# Antibody Fv substitutions against UPF0310 protein ACPL_6756

Target, UPF0310 protein ACPL_6756 from Actinomycetota: MKHWLGVVCRDHVRRGVERGIAQLGHGKRAGLARLAAGDGFVYYSPRTSLRDGAPLRAFTALGVVADGEIWQADEGDFQPWRRRIDYLPEVSETPIASLALAFTAQPGWGMQLRRGLVQLSEADFGRIRAAMLAVG

Starting Fv, each chain numbered sequentially: VH: QVQLQESGPGLVQPSQSLSITCTVSGFSFYGDDAHWVRQSPGKGLEWLGVILAEGITEYNAAFISRLSISKDNSKSQVFFKMNSLQTNDTAIYFCVREDNDTDGIEYWGQGTLVTVSA VL: DVLMTQTPLSLPVSLGDQASISCRSSQTLLNNNDDNDLEWYLQKPGQSPKLLIYKASNRASGVPDRFSGSGSGTDFTLKISRVEAADLGVYYCFQDGYTSLTFGGGTKLEIK

Co-folded model of the target and the binder:
Amino acid sequence: MKHWLGVVCRDHVRRGVERGIAQLGHGKRAGLARLAAGDGFVYYSPRTSLRDGAPLRAFTALGVVADGEIWQADEGDFQPWRRRIDYLPEVSETPIASLALAFTAQPGWGMQLRRGLVQLSEADFGRIRAAMLAVG
Amino acid sequence: QVQLQESGPGLVQPSQSLSITCTVSGFSFYGDDAHWVRQSPGKGLEWLGVILAEGITEYNAAFISRLSISKDNSKSQVFFKMNSLQTNDTAIYFCVREDNDTDGIEYWGQGTLVTVSA
Amino acid sequence: DVLMTQTPLSLPVSLGDQASISCRSSQTLLNNNDDNDLEWYLQKPGQSPKLLIYKASNRASGVPDRFSGSGSGTDFTLKISRVEAADLGVYYCFQDGYTSLTFGGGTKLEIK
């Protein structure tokens, strides 16, 4: 099992959670093709919205990659690639600064977020999951 | 189409500051990271720094003491300021936007020539 | 900083020849996602650089299949199977895995 961090603003995360889907790289295929059923998945949101949002820098959704293949949706002028995620329903938004992750201890870790999808160690994913499931 | 247009001063005297504005237009991917790169005959291409979509900046270590990058998302503008210019800072300065799918710096401006001369 | 060494500095060819350009990094460019953080750019005279290859081996949109990238870790190669006049210019490799991000010194592809 692999563990993945997706980088998407919070308002898009919330829409994806409502639909039970993940969408990465503004609808591109490449990141989603790396996910496998049963992989751990967490969204990190640097901002509340894409254009005019405030800084957030928090983990905003948590789930497990569902069975099934990726597919391309058709929304007229936009044909995004999507994948099903079984999201946990009641998670706390967790500031990344509140956790001591091996990932964030690496020099230049913020530059890795520009990739939009980052593989996490099992240990780091576990720390994020524990914090997001804690009663706050 | 994505387009980037640099606007800068052209000529700068030694020890002065350089300010360049990059205006970004085209299809809207407002989470994009914006890079600055320069090119000179003696040194080729040099990466100067980046402002990430969330506002964090990273700079080339050789320039960090005299460089700042900022942006105004509402105007789709990125700003470059470099202090204490010398003649070896004469170069073409590019603003560059990366594409999230490739992670490459795919969208280059046409560049603006900055000449540092007494 | 990660040192990016390109060879050769100048590569004279005849049209239709195969061309091969080498790029070597002082540190591994293989990242946590098992991608190589290496790109190839072509700059034609009077133009801005243009992305050819990303993640060491993937062609960017609109790039002809006569361009291919290979290699992993510290050693990378760009090949052009049949050089055309439109391929002439300066080729740069670039790493984006470590701050400061760094370009190679360039390889000028030119007619013999």

All structures and binding effects described here were computed, and none was measured.

## Light L101->F

Light L101, in CDR-L3, rested against the target's M111. A first look at L101->F predicted a large gain in binding, and this variant became the best design so far.

F101 kept the M111 contact and also reached target R114, while light D96 stopped packing against that arginine. A flat aromatic ring can lie against both methionine and arginine, which probably let it cover this helical patch better than leucine.

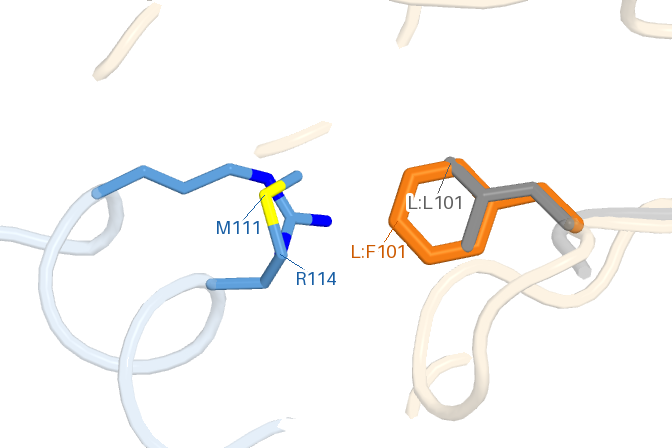
Light L101->F beside target M111 and R114, with the old side chain in gray, the new one in orange and target residues in blue. Throughout, dashed lines are the polar contacts of just the one model drawn; the text counts only contacts that most of the models share.

## Heavy D33->Y

Heavy D33, in CDR-H1, only grazed target R114. Computed binding for D33->Y was essentially unaltered, and the substitution was not kept.

Y33 formed no lasting contact with the target. The aspartate had apparently contributed little, and the tyrosine added nothing in its place.

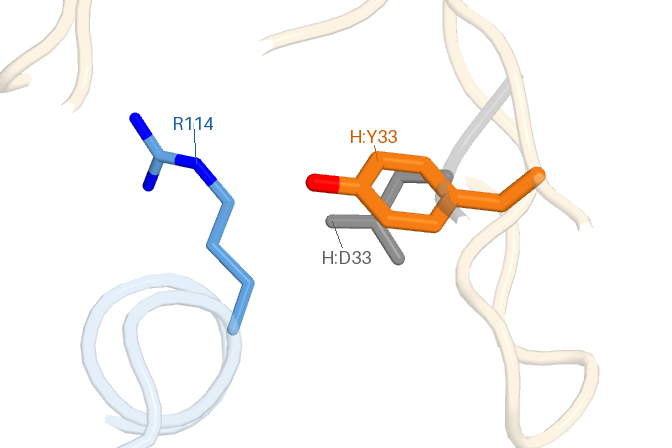
Heavy D33->Y with target R114.

## Light D96->Q

In the best design so far, light D96 of CDR-L3 formed salt bridges and backbone hydrogen bonds with target R114 and R115. The predicted effect of D96->Q was much weaker binding, so D96 stayed.

Q96 managed only a hydrogen bond to R114. The Fv shifted, and heavy V50, E54 and E98 lost their packing against target M111, P46 and R114, respectively. Glutamine is longer and uncharged, which suggests that a compact acid at the arginine pair helped hold the whole pose.

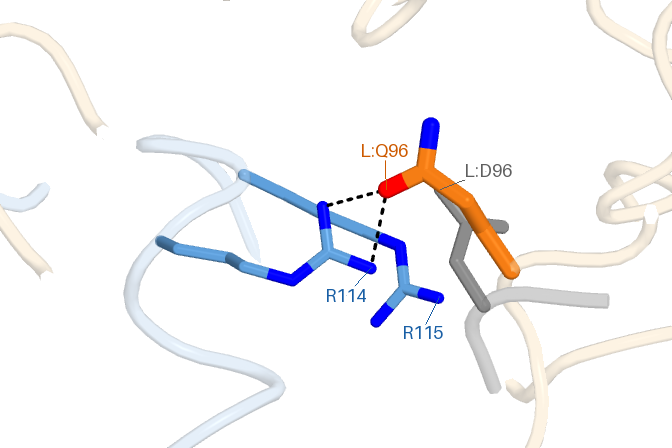
Light D96->Q with target R114 and R115.

## Light N32->D

Light N32, in CDR-L1, made a backbone hydrogen bond with target Q119. In the model, N32->D seemed to hurt binding badly, and it was dropped.

No reliable pose emerged for this variant, so its contacts could not explain the result. Aspartate is close to asparagine in shape, which leaves the added charge or the lost amide donor as possible causes.

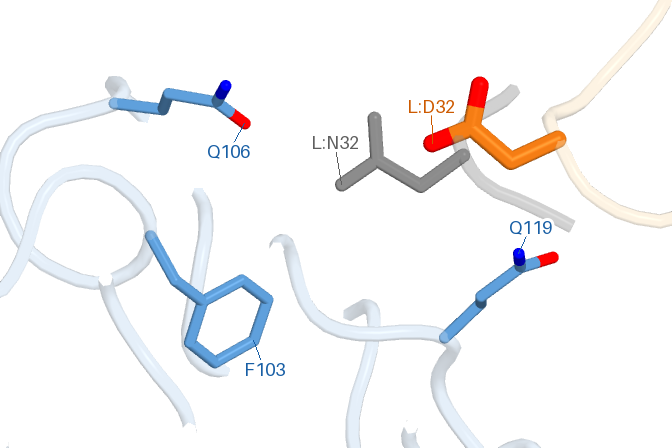
Light N32->D with target F103, Q106 and Q119.

## Heavy E54->Q

Heavy E54, in CDR-H2, lay against the target loop residues P46 and R47 and made a backbone hydrogen bond with R47. Binding computed for E54->Q was about the same, leaving the best design so far unchanged.

Q54 only brushed R47, and heavy V50 and E98 no longer packed against target M111 and R114. Neither the charge at heavy 54 nor these contacts appeared to matter much.

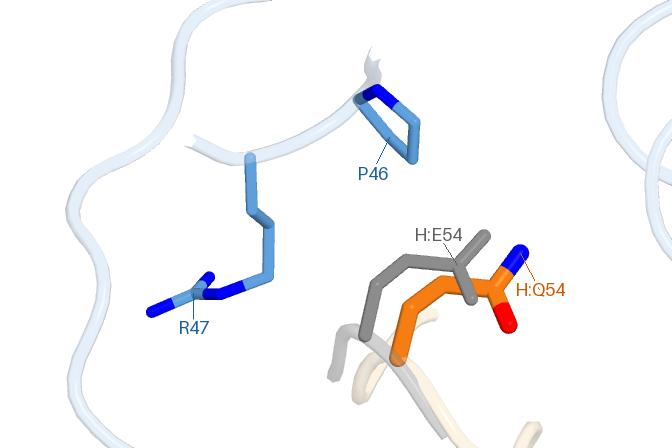
Heavy E54->Q with target P46 and R47.

## Light F101->Q

The ring of light F101 covered target M111 and R114. F101->Q was expected to make binding far weaker, and phenylalanine was retained.

Q101 left M111 and hardly reached R114. Heavy L52 also came away from R114, and light N32 lost its bond to target Q119. A flexible polar side chain was probably a poor replacement for a broad nonpolar face.

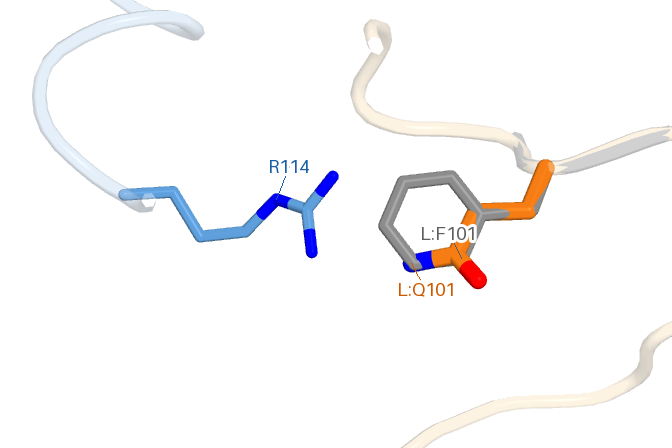
Light F101->Q with target R114, the old binder superimposed on the new pose.

## Light F101->Y

This variant added a hydroxyl to the same ring that lay on target M111 and R114. Modelling suggested that F101->Y hurt binding severely, so F101 again stayed.

Y101 still touched M111 and hydrogen-bonded to R114, but the pose moved. New contacts appeared, including a salt bridge from heavy D33 to R114, while heavy E98, D101 and D103 of CDR-H3 lost their packing on target R114, K28 and R115. Accommodating the hydroxyl may have forced this rearrangement. Together with leucine and glutamine, the result pointed to a need for a wholly nonpolar ring.

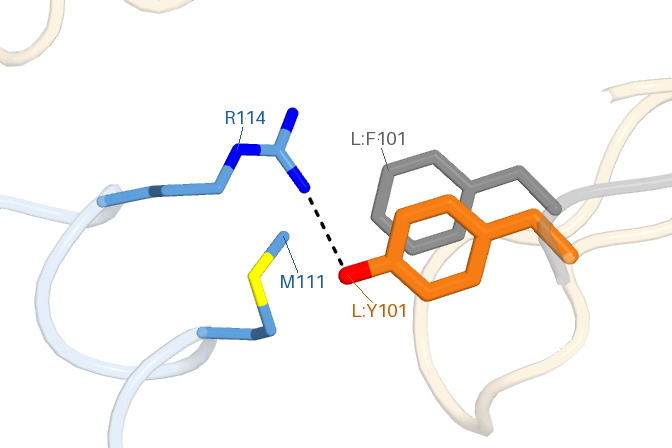
Light F101->Y with target M111 and R114.

## Heavy E54->W

Heavy E54 still sat against target P46 and R47. The computation for E54->W gave tighter binding, and this variant, which also carried light F101, became the best design so far.

W54 packed against P46 and R47 and extended to target V7, L113 and R114. The backbone bond to R47 disappeared, as did heavy E98's packing on R114. Since glutamine had changed little, the gain probably came from the large indole covering nonpolar surface, rather than from removing the charge.

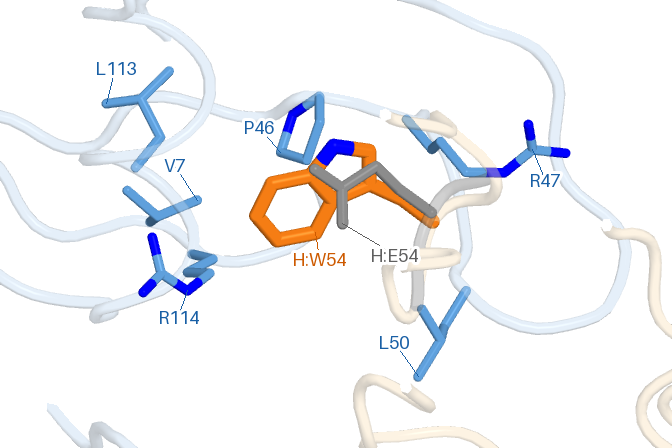
Heavy E54->W with target V7, P46, R47, L113 and R114.

## Light N33->D

Light N33, in CDR-L1, hydrogen-bonded to the backbone of target L117 and Q119, packed against V118 and made a backbone hydrogen bond with R34. N33->D was predicted to make binding much weaker and was not carried forward.

D33 gained a salt bridge to R34 and kept a bond to the Q119 backbone, but lost the hydrogen bonds with L117 and R34. An amide can both donate and accept hydrogen bonds along a strand, whereas a carboxylate only accepts. The salt bridge apparently could not make up for that.

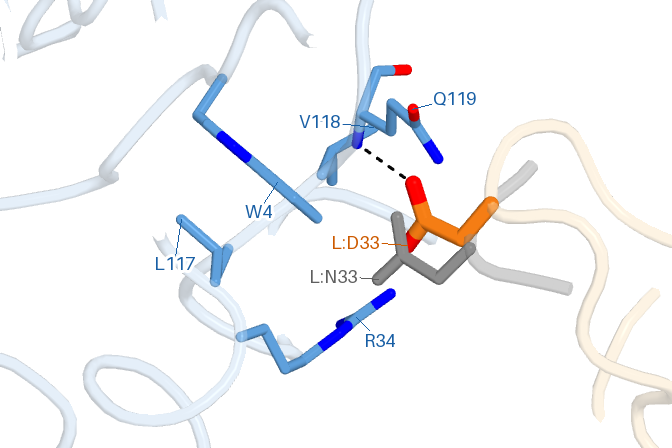
Light N33->D with target R34, L117, V118 and Q119.

## Light D37->F

Light D37, also in CDR-L1, formed a salt bridge with target R115. In the prediction, D37->F seemed to do considerable harm to binding, so the aspartate remained.

F37 packed against R115 with no charge to offer it. Heavy D101 moved from target K28 to G25, heavy D103 lost its packing on R115, and light N32 lost its bond to target Q119. R115 seemed to need an acidic partner here, although the ring's bulk may also have disturbed nearby loops.

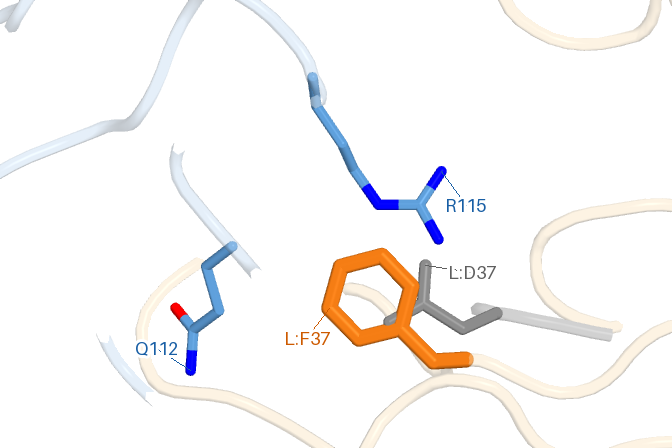
Light D37->F with target Q112 and R115.

## Light N32->D alongside heavy W54

With heavy W54 in place, light N32 hydrogen-bonded to target Q106 as well as making its backbone bond with Q119. Computed binding for N32->D in this setting was far weaker, and it was again set aside.

D32 kept the Q119 bond but lost the one to Q106, and light D96 lost its salt bridge to target R115. Both tests were consistent with a preference for a neutral amide, perhaps because CDR-L1 was already acidic.

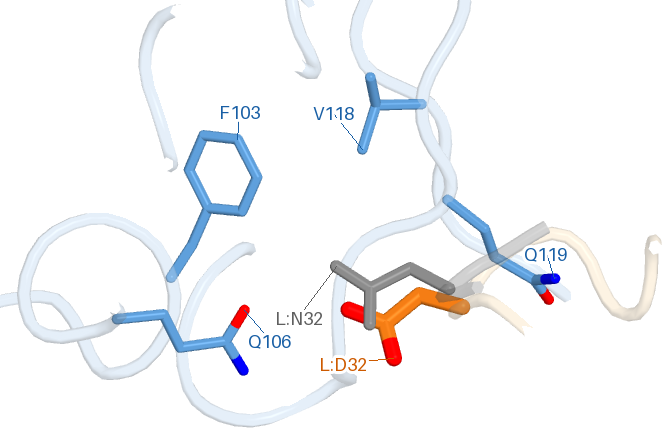
Light N32->D with target F103, Q106, V118 and Q119.

## Light G97->L

Light G97, in CDR-L3, made a backbone hydrogen bond with target Q112. The expected effect of G97->L was binding that was neither stronger nor weaker, and glycine was kept.

L97 had no persistent target contact. The position seemed to tolerate a side chain without profiting from it, and the Q112 bond appeared dispensable.

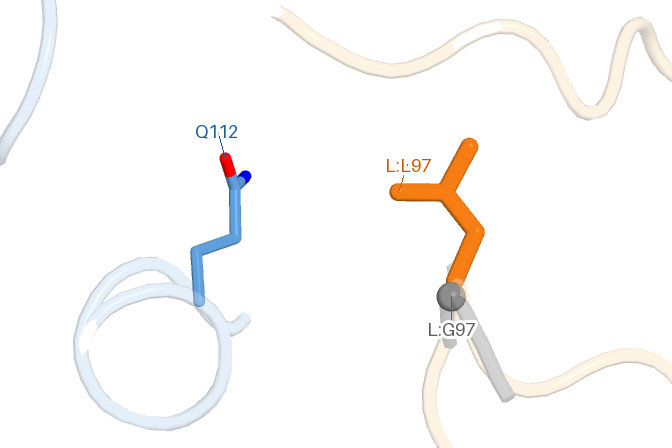
Light G97->L with target Q112.

## Light N31->T

Light N31, in CDR-L1, made only glancing contact with target Q112. Modelled binding seemed to suffer with N31->T, so the substitution was discarded.

T31 did not settle against the target, and light F101 regained a contact with target M111 that it lacked in the best design so far. These changes did not explain the loss. The branched threonine may have altered the loop that presents light N32 and N33.

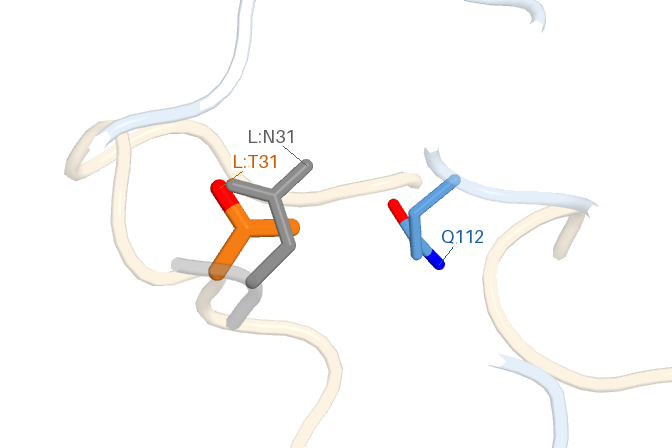
Light N31->T with target Q112.

## Heavy D33->H

Heavy D33 remained at the fringe of target R114. The calculation for D33->H gave tighter binding, making this variant the best design so far.

H33 packed against R114 and hydrogen-bonded to its backbone. Heavy E98 regained its packing on R114, while light N33 lost contact with target V118. The compact imidazole probably placed a hydrogen-bonding group where neither aspartate nor tyrosine had, though tyrosine was tested before heavy W54 was present.

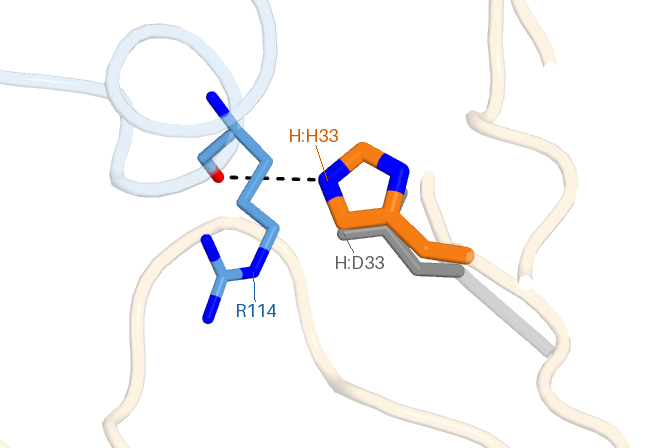
Heavy D33->H with target R114.

## Final design

The best design overall combined light L101->F, heavy E54->W and heavy D33->H. It was predicted to bind far better than the starting Fv, with a confidently modelled interface.

Final sequence: VH: QVQLQESGPGLVQPSQSLSITCTVSGFSFYGDHAHWVRQSPGKGLEWLGVILAWGITEYNAAFISRLSISKDNSKSQVFFKMNSLQTNDTAIYFCVREDNDTDGIEYWGQGTLVTVSA VL: DVLMTQTPLSLPVSLGDQASISCRSSQTLLNNNDDNDLEWYLQKPGQSPKLLIYKASNRASGVPDRFSGSGSGTDFTLKISRVEAADLGVYYCFQDGYTSFTFGGGTKLEIK

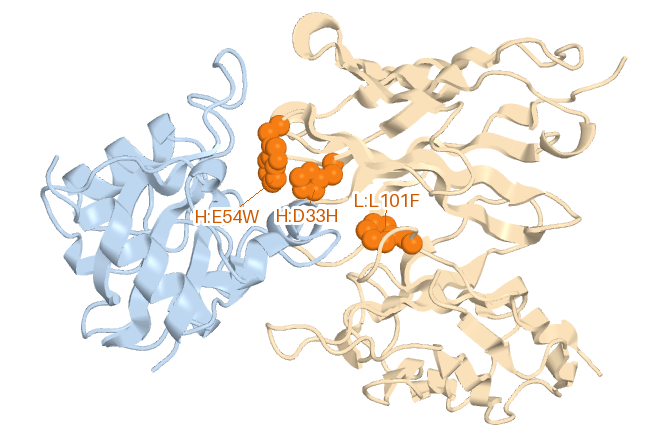
The whole final complex, with the target in pale blue, the binder in pale orange and the side chains that differ from the start as orange spheres.

## What the target wants from a binder

The predictions favored surrounding target R114 with rings while keeping acids on both R114 and R115. The preferred rings were phenylalanine at light 101, histidine at heavy 33 and tryptophan at heavy 54, which also covered target V7, P46, R47 and L113. Aspartates at light 96 and 37 supplied charge, and heavy E98 added an untested salt bridge to R114. Along the target's L117 to Q119 strand, the models favored neutral asparagines at light 32 and 33.

The predictions argued against removing either of those aspartates, making those asparagines acidic, placing a polar group at light 101 or putting threonine at light 31. Leucine at light 97, tyrosine at heavy 33 and glutamine at heavy 54 offered no computed benefit.